# A two-helix minibinder against glycerol dehydratase: design review

The target was glycerol dehydratase from Eubacteriales, in a sequence that may be only one domain of the enzyme. The chosen site posed a mixed chemical problem. Its surface offered prolines, phenylalanines and aliphatic side chains, which favor greasy contact, but these were interspersed with lysine and arginine, which carry positive charge and hold water. Much of it was loop, where exposed backbone can also hydrogen bond. A binder had to cover the greasy parts without ignoring the polar ones.

Structures and outcomes alike were computed here; nothing was measured in a laboratory.

Target sequence: MIRNKPSIHLYHNAGDDKLIKEICAGMEEEGVPFEISAYTDSNVDSLCYEASKTSVLGVGIGIIDYLVAIQMSPLPKGKNLFQVNHPTSIQARLLGMNAARAVKRMPFKPI

Starting 65-residue minibinder: MKSQEELVAKSLKIFQSFQDGSISPDQAEKYLKDLYKELKSGPDPSPGALKFIELFIDNVEAAKQ

On the target, the site combined strand residues M72, L81 and F82, loop residues S73 to P76, K79, N80 and R105 to F108, and A102 from a helix. The binder met it with two helices. From helix 1, E5, V8, A9 and L12 covered P74, L75, P76, K79 and L81, while F15 reached F108. From helix 3, F52, L55 and F56 covered M72, P74, L75, L81, R105 and F108. Nearby, E54 and D58 formed salt bridges with R105, N59 hydrogen bonded to the backbone of F108, and A62 sat against P107.

## 1. N to T at position 59

The first trial changed one helix 3 residue, N59, to threonine. The mutation was predicted to impair binding severely, and the starting design remained the running best. N59 had touched the target's P107 and F108 and used its side chain to hydrogen bond to the backbone of F108. The model gave no reliable placement for T59, so its contacts cannot be compared. Threonine is also polar and can hydrogen bond, so chemistry alone does not explain the size of the loss.

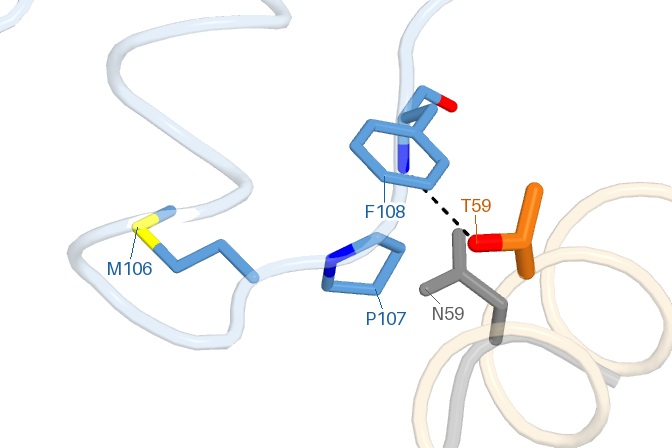
Close-up of N59T near target residues M106, P107 and F108, with the old side chain in gray, the new one in orange and the target in blue. Only one of the repeated predictions is pictured each time, with dashes for its possible hydrogen bonds; a bond that most other predictions lack is treated as absent in the text.

## 2. N to Y at position 59 with A to F at position 62

This trial put two aromatic residues near the end of helix 3, tyrosine at 59 and phenylalanine at 62. The predicted effect was strongly negative, and the running best did not change. Before the mutations, N59 contacted P107 and F108 and hydrogen bonded to the latter's backbone, while the small A62 rested against P107. Neither new side chain was placed with confidence. Both are much larger than the residues they replaced, so crowding is a plausible inference, but the trial cannot divide the loss between them.

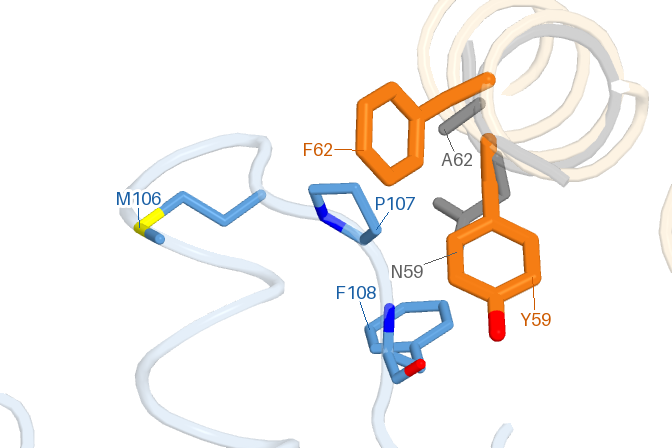
Close-up of N59Y and A62F, laid onto the earlier design's pose, near target residues M106, P107 and F108.

## 3. L to E at position 55 with N to I at position 59

Here helix 3 received a charged residue at 55 and a greasy one at 59. Predicted affinity fell sharply, leaving the starting design in place. L55 had lain against M72, R105 and F108, and N59 had made its contacts with P107 and F108, including the backbone hydrogen bond. The predicted pose of the double mutant was too uncertain to show what replaced them. A likely contributor is polarity: glutamate is a poor match for M72 and F108 even with R105 nearby, and isoleucine's side chain cannot hydrogen bond. The two effects were not separated.

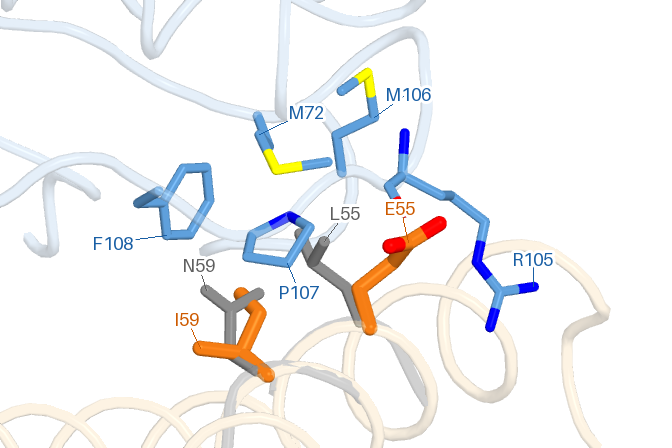
Close-up of L55E and N59I, laid onto the earlier design's pose, near target residues M72, R105, M106, P107 and F108.

## 4. A to I at position 49

The next trial enlarged A49, near the start of helix 3, to isoleucine. It was predicted to impair binding, a plain loss rather than a drastic one, and it was not carried forward. A49 had only grazed the target's P74, and I49 did no more. The extra greasy bulk therefore bought no visible contact, but the contacts do not explain why the prediction worsened.

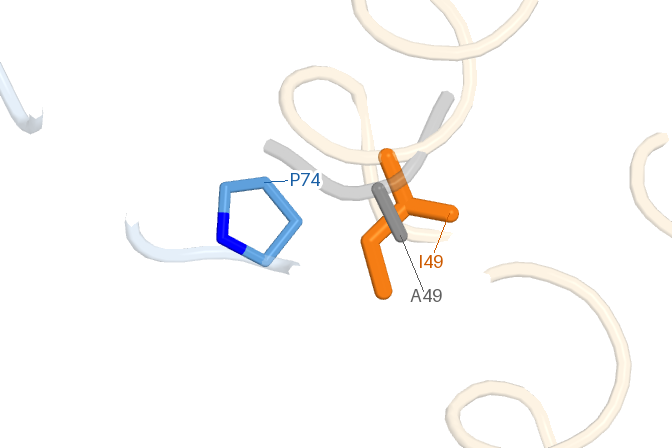
Close-up of A49I beside target residue P74.

## 5. F to Y at position 15 with D to E at position 58

This trial paired a change on each helix: F15 to tyrosine on helix 1 and D58 to glutamate on helix 3. Together they were predicted to destabilize the complex greatly, so the running best stood. F15 had packed against F108, and D58 had formed a salt bridge with R105. The new side chains had no dependable modelled positions. Glutamate keeps the negative charge, whereas tyrosine adds a polar hydroxyl to a greasy aromatic contact; that may have hurt, though the pairing leaves the cause open.

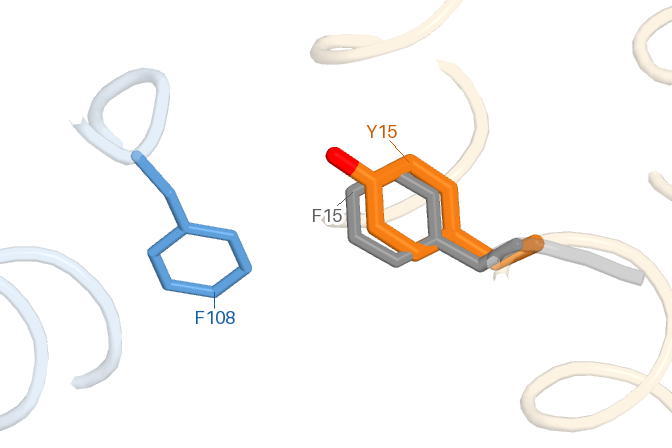
Close-up of F15Y beside target residue F108.

## 6. G to E at position 48 with V to A at position 60

Both mutations in this trial lay on helix 3: glycine to glutamate at 48 and valine to alanine at 60. Together they were predicted to improve binding, and the double mutant became the running best. G48 had made only slight contact with P74, while E48 settled against it. Position 60 had no lasting target contact before or after. Elsewhere, F56 gained contact with F108, but E54 and D58 lost their salt bridges with R105, and N59 lost its packing on F108. The new side chain at 48 may have helped by covering P74, but no variant isolated it from the change at 60.

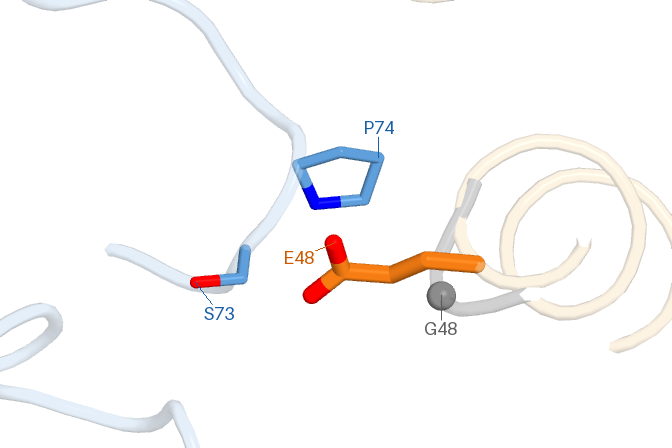
Close-up of G48E near target residues S73 and P74.

## 7. A to V at position 9

Starting from that new design, this trial changed A9, on helix 1, to valine. The result was a large predicted gain, and V9 was carried forward in the running best. In the preceding model, A9 had made only marginal contact with K79. V9 packed against both P76 and K79. Valine is larger and greasier than alanine, so the likely reason is better coverage of P76 and of the carbon-rich part of the lysine side chain.

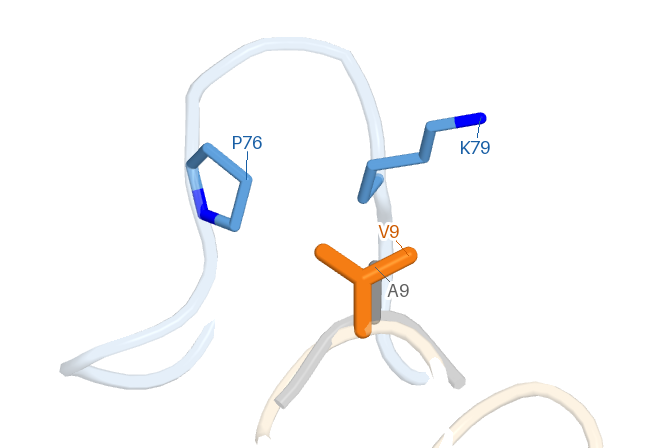
Close-up of A9V near target residues P76 and K79.

## 8. V to I at position 8 with Q to E at position 19

Two helix 1 positions changed here, V8 to isoleucine and Q19 to glutamate. The pair brought a large predicted loss, and the running best was kept. V8 had packed against P74 and L75, and I8 did the same. Q19 had brushed F82, as did E19. With the listed contacts unchanged, they offer no explanation, and the trial does not show which mutation did the harm.

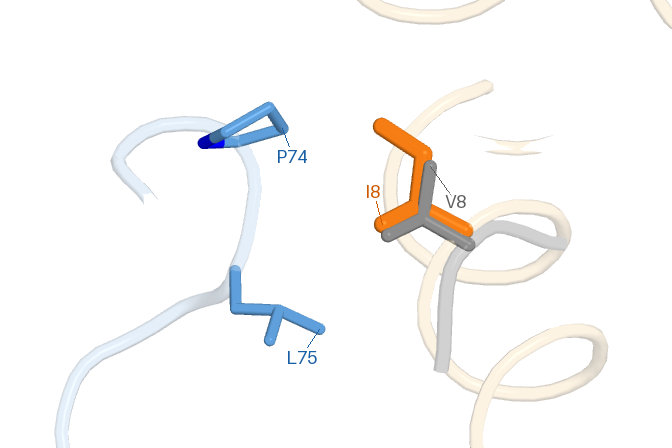
Close-up of V8I near target residues P74 and L75.

## 9. E to D at position 5 with L to I at position 12

This trial made two conservative-looking swaps on helix 1, glutamate to aspartate at 5 and leucine to isoleucine at 12. Even so, predicted affinity dropped steeply, and neither was retained. E5 had lain against P76, and L12 had covered L75, K79 and L81. Confidence in the new pose was too low to follow either contact. Aspartate is shorter than glutamate, and isoleucine branches differently from leucine, so poorer fit is a reasonable inference for the pair, not a verdict on either alone.

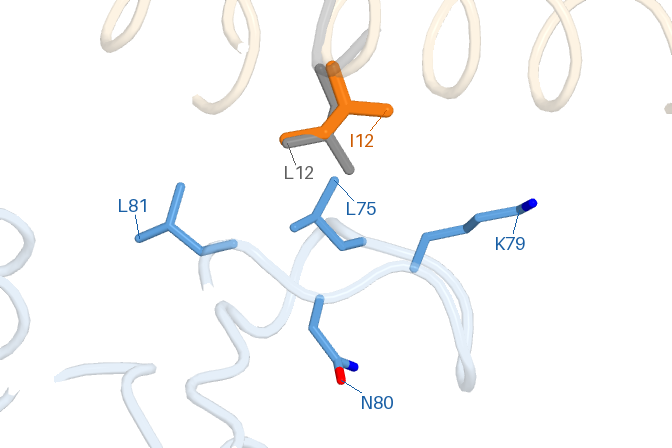
Close-up of L12I near target residues L75, K79, N80 and L81.

## 10. F to A at position 15

The next trial cut F15 on helix 1 back to alanine. It was predicted to weaken binding dramatically, and the running best was unchanged. F15 had by then packed against both F82 and F108, and A15 kept no steady contact with the target. E54 regained its packing and salt bridge with R105, and L55 picked up A102, while E48 lost P74. Losing the large aromatic surface is the likeliest reason; the recovered salt bridge did not make up for it in the prediction.

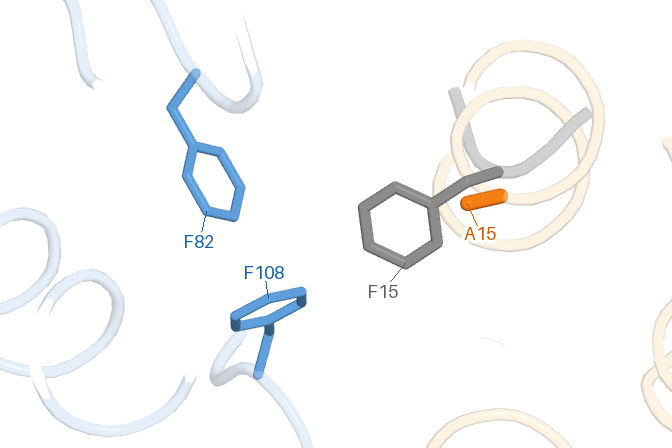
Close-up of F15A near target residues F82 and F108.

## 11. L to Y at position 12 with F to H at position 52

This trial altered a greasy residue on each helix: L12 to tyrosine on helix 1 and F52 to histidine on helix 3. The predicted effect was heavily negative, so both original residues stayed. L12 had covered L75, K79 and L81, and F52 had packed against M72, P74 and L75. No trustworthy pose emerged for the replacements. Both are more polar than the residues they displaced, which may suit this greasy patch poorly, but their separate effects remain unknown.

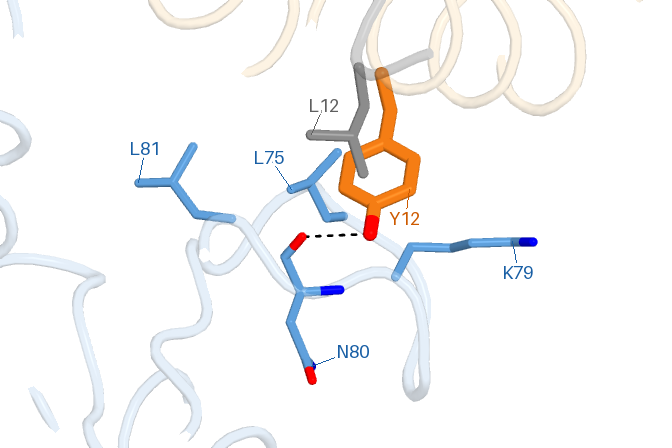
Close-up of L12Y near target residues L75, K79, N80 and L81.

## 12. D to Y at position 58 with N to Y at position 59

Here two neighboring residues on helix 3, D58 and N59, both became tyrosine. The complex was predicted to be far less stable, and the running best held. D58 no longer bridged to R105 and only skimmed P107; N59 again packed on P107 and F108 and hydrogen bonded to the F108 backbone. The tyrosines could not be placed confidently. Two large side chains where smaller ones had sat may have been too bulky, an inference that also fits the earlier tyrosine at 59.

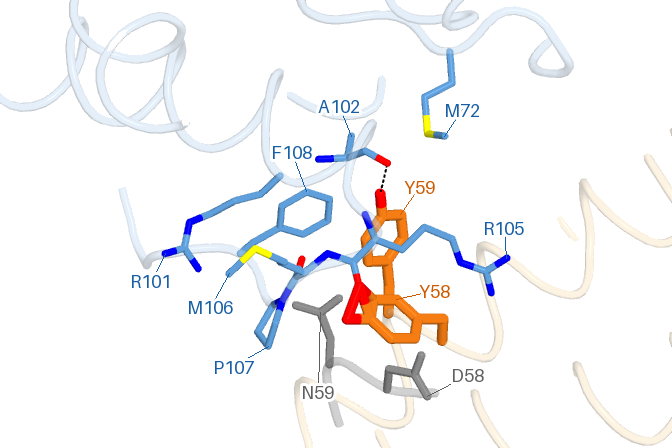
Close-up of N59Y and D58Y near target residues M72, R101, A102, R105, M106, P107 and F108.

## 13. K to W at position 51

In this trial K51, on helix 3, became tryptophan. Binding was predicted to suffer badly, and lysine was kept. K51 had made only passing contact with R105, whereas W51 packed against it. L55 also gained A102, but F15 lost its contact with F82. The new contact at 51 thus came with a lost aromatic one on helix 1, which may be part of the reason; the contacts do not fully account for so large a loss.

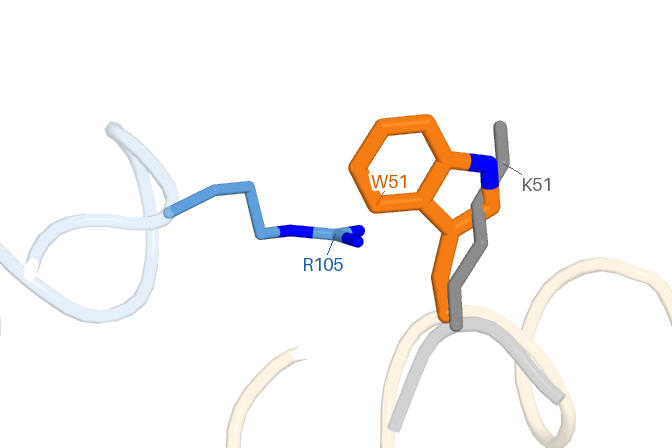
Close-up of K51W beside target residue R105.

## 14. F to Y at position 56

This trial changed only F56, on helix 3, to tyrosine. It produced a large predicted loss, and phenylalanine remained. F56 had packed against L81 and F108, while Y56 had no clear modelled placement. The mutation adds little more than a hydroxyl group, so the likely inference is that this greasy contact tolerates added polarity poorly.

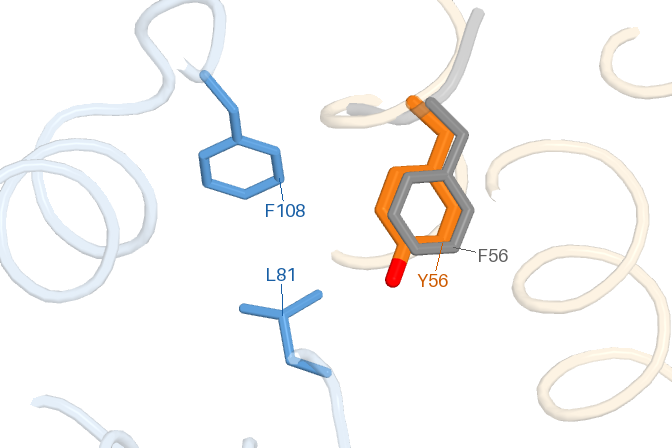
Close-up of F56Y near target residues L81 and F108.

## 15. P to E at position 47 with N to T at position 59

This trial joined proline to glutamate at 47, at the start of helix 3, with asparagine to threonine at 59. The pair was predicted to strengthen binding, and it became the running best. Position 47 had no steady target contact with either residue. T59 kept the side-chain hydrogen bond to the backbone of F108 and its packing on F108, but gave up P107. Elsewhere, Q19 packed on F82 and L55 reached M106. Threonine at 59 had fared very poorly in the starting design; here the background differed and E47 came with it, so the contacts cannot say which difference mattered.

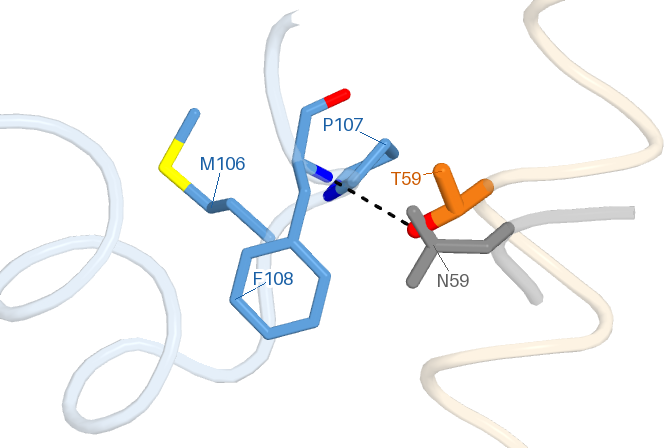
Close-up of N59T near target residues M106, P107 and F108.

## 16. V to P at position 9 with E to D at position 48

The last trial changed V9 on helix 1 to proline and E48 on helix 3 to aspartate. It was predicted to impair binding, a plain loss, and the running best was retained. V9 had packed on P76 and K79; P9 kept only P76, and E5 lost its contact there. E48 had covered S73 and P74, whereas D48 formed a hydrogen bond to S73 and a salt bridge with R105. Proline fits poorly within a helix, which may have outweighed the new polar contacts, but the two mutations were not tested apart.

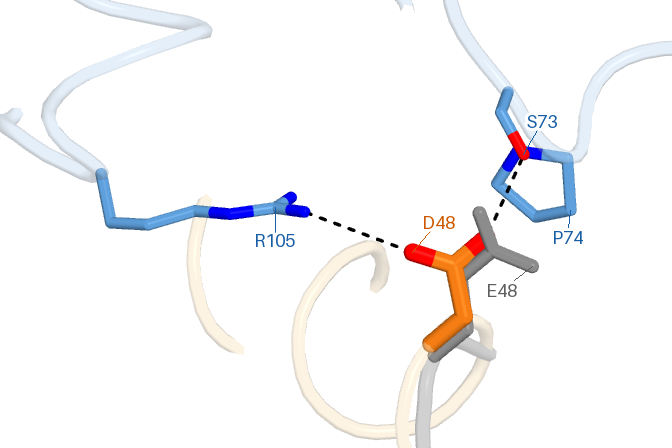
Close-up of E48D near target residues S73, P74 and R105.

## The overall best design

The overall best was the design from trial 15, carrying A9V, P47E, G48E, N59T and V60A. It was predicted to bind far better than the starting design, with a confidently modelled interface.

Final design: MKSQEELVVKSLKIFQSFQDGSISPDQAEKYLKDLYKELKSGPDPSEEALKFIELFIDTAEAAKQ

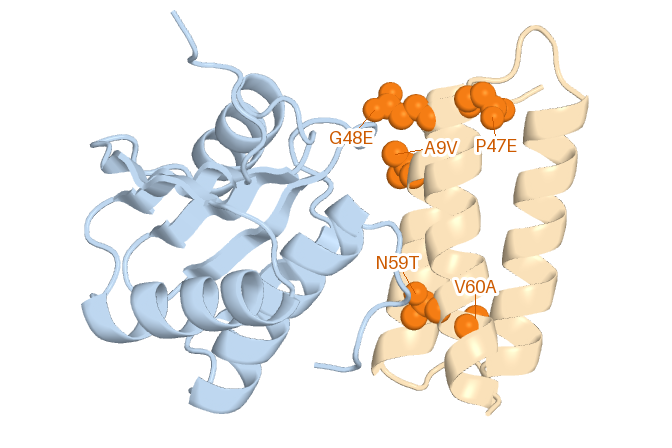
The whole final complex, with the target in pale blue, the binder in pale orange, and the side chains that differ from the start shown as orange spheres.

## What this target wants from a binder

The predictions favor a greasy core shared by both helices. F15 should stay a full phenylalanine against F82 and F108: alanine alone was very costly, and tyrosine failed in a pair. F56 should also stay phenylalanine, against L81 and F108, since tyrosine alone was predicted to be harmful. L12, F52 and L55 are best kept as they are, over L75 and K79, over M72, P74 and L75, and over M72, R105, M106 and F108 respectively. The evidence there is weaker, because their replacements were tested only in pairs.

At position 9, a modest greasy side chain is favored: valine beat alanine by a wide margin, while proline failed alongside another change. At 48, glutamate covering S73 and P74 appeared in the better designs, though its own contribution was never isolated. V8 and E5 are safest unchanged, with the same doubt about paired tests.

Position 59, facing F108, seems to need a compact polar residue that can hydrogen bond to the backbone. Threonine's value depended on the surrounding design or on E47, while tyrosine and isoleucine failed in every pair tried. Next to it, a small A62 against P107 remains the cautious choice.

Bulk is best avoided where it adds no useful contact, as with isoleucine at 49, or where it accompanies the loss of another, as with tryptophan at 51. Salt bridges to R105 should not be pursued for their own sake: the design improved in the predictions when two disappeared, and designs that regained one still fared worse. For this site, the predictions favor well-fitted greasy contact first, with polar groups placed selectively around it.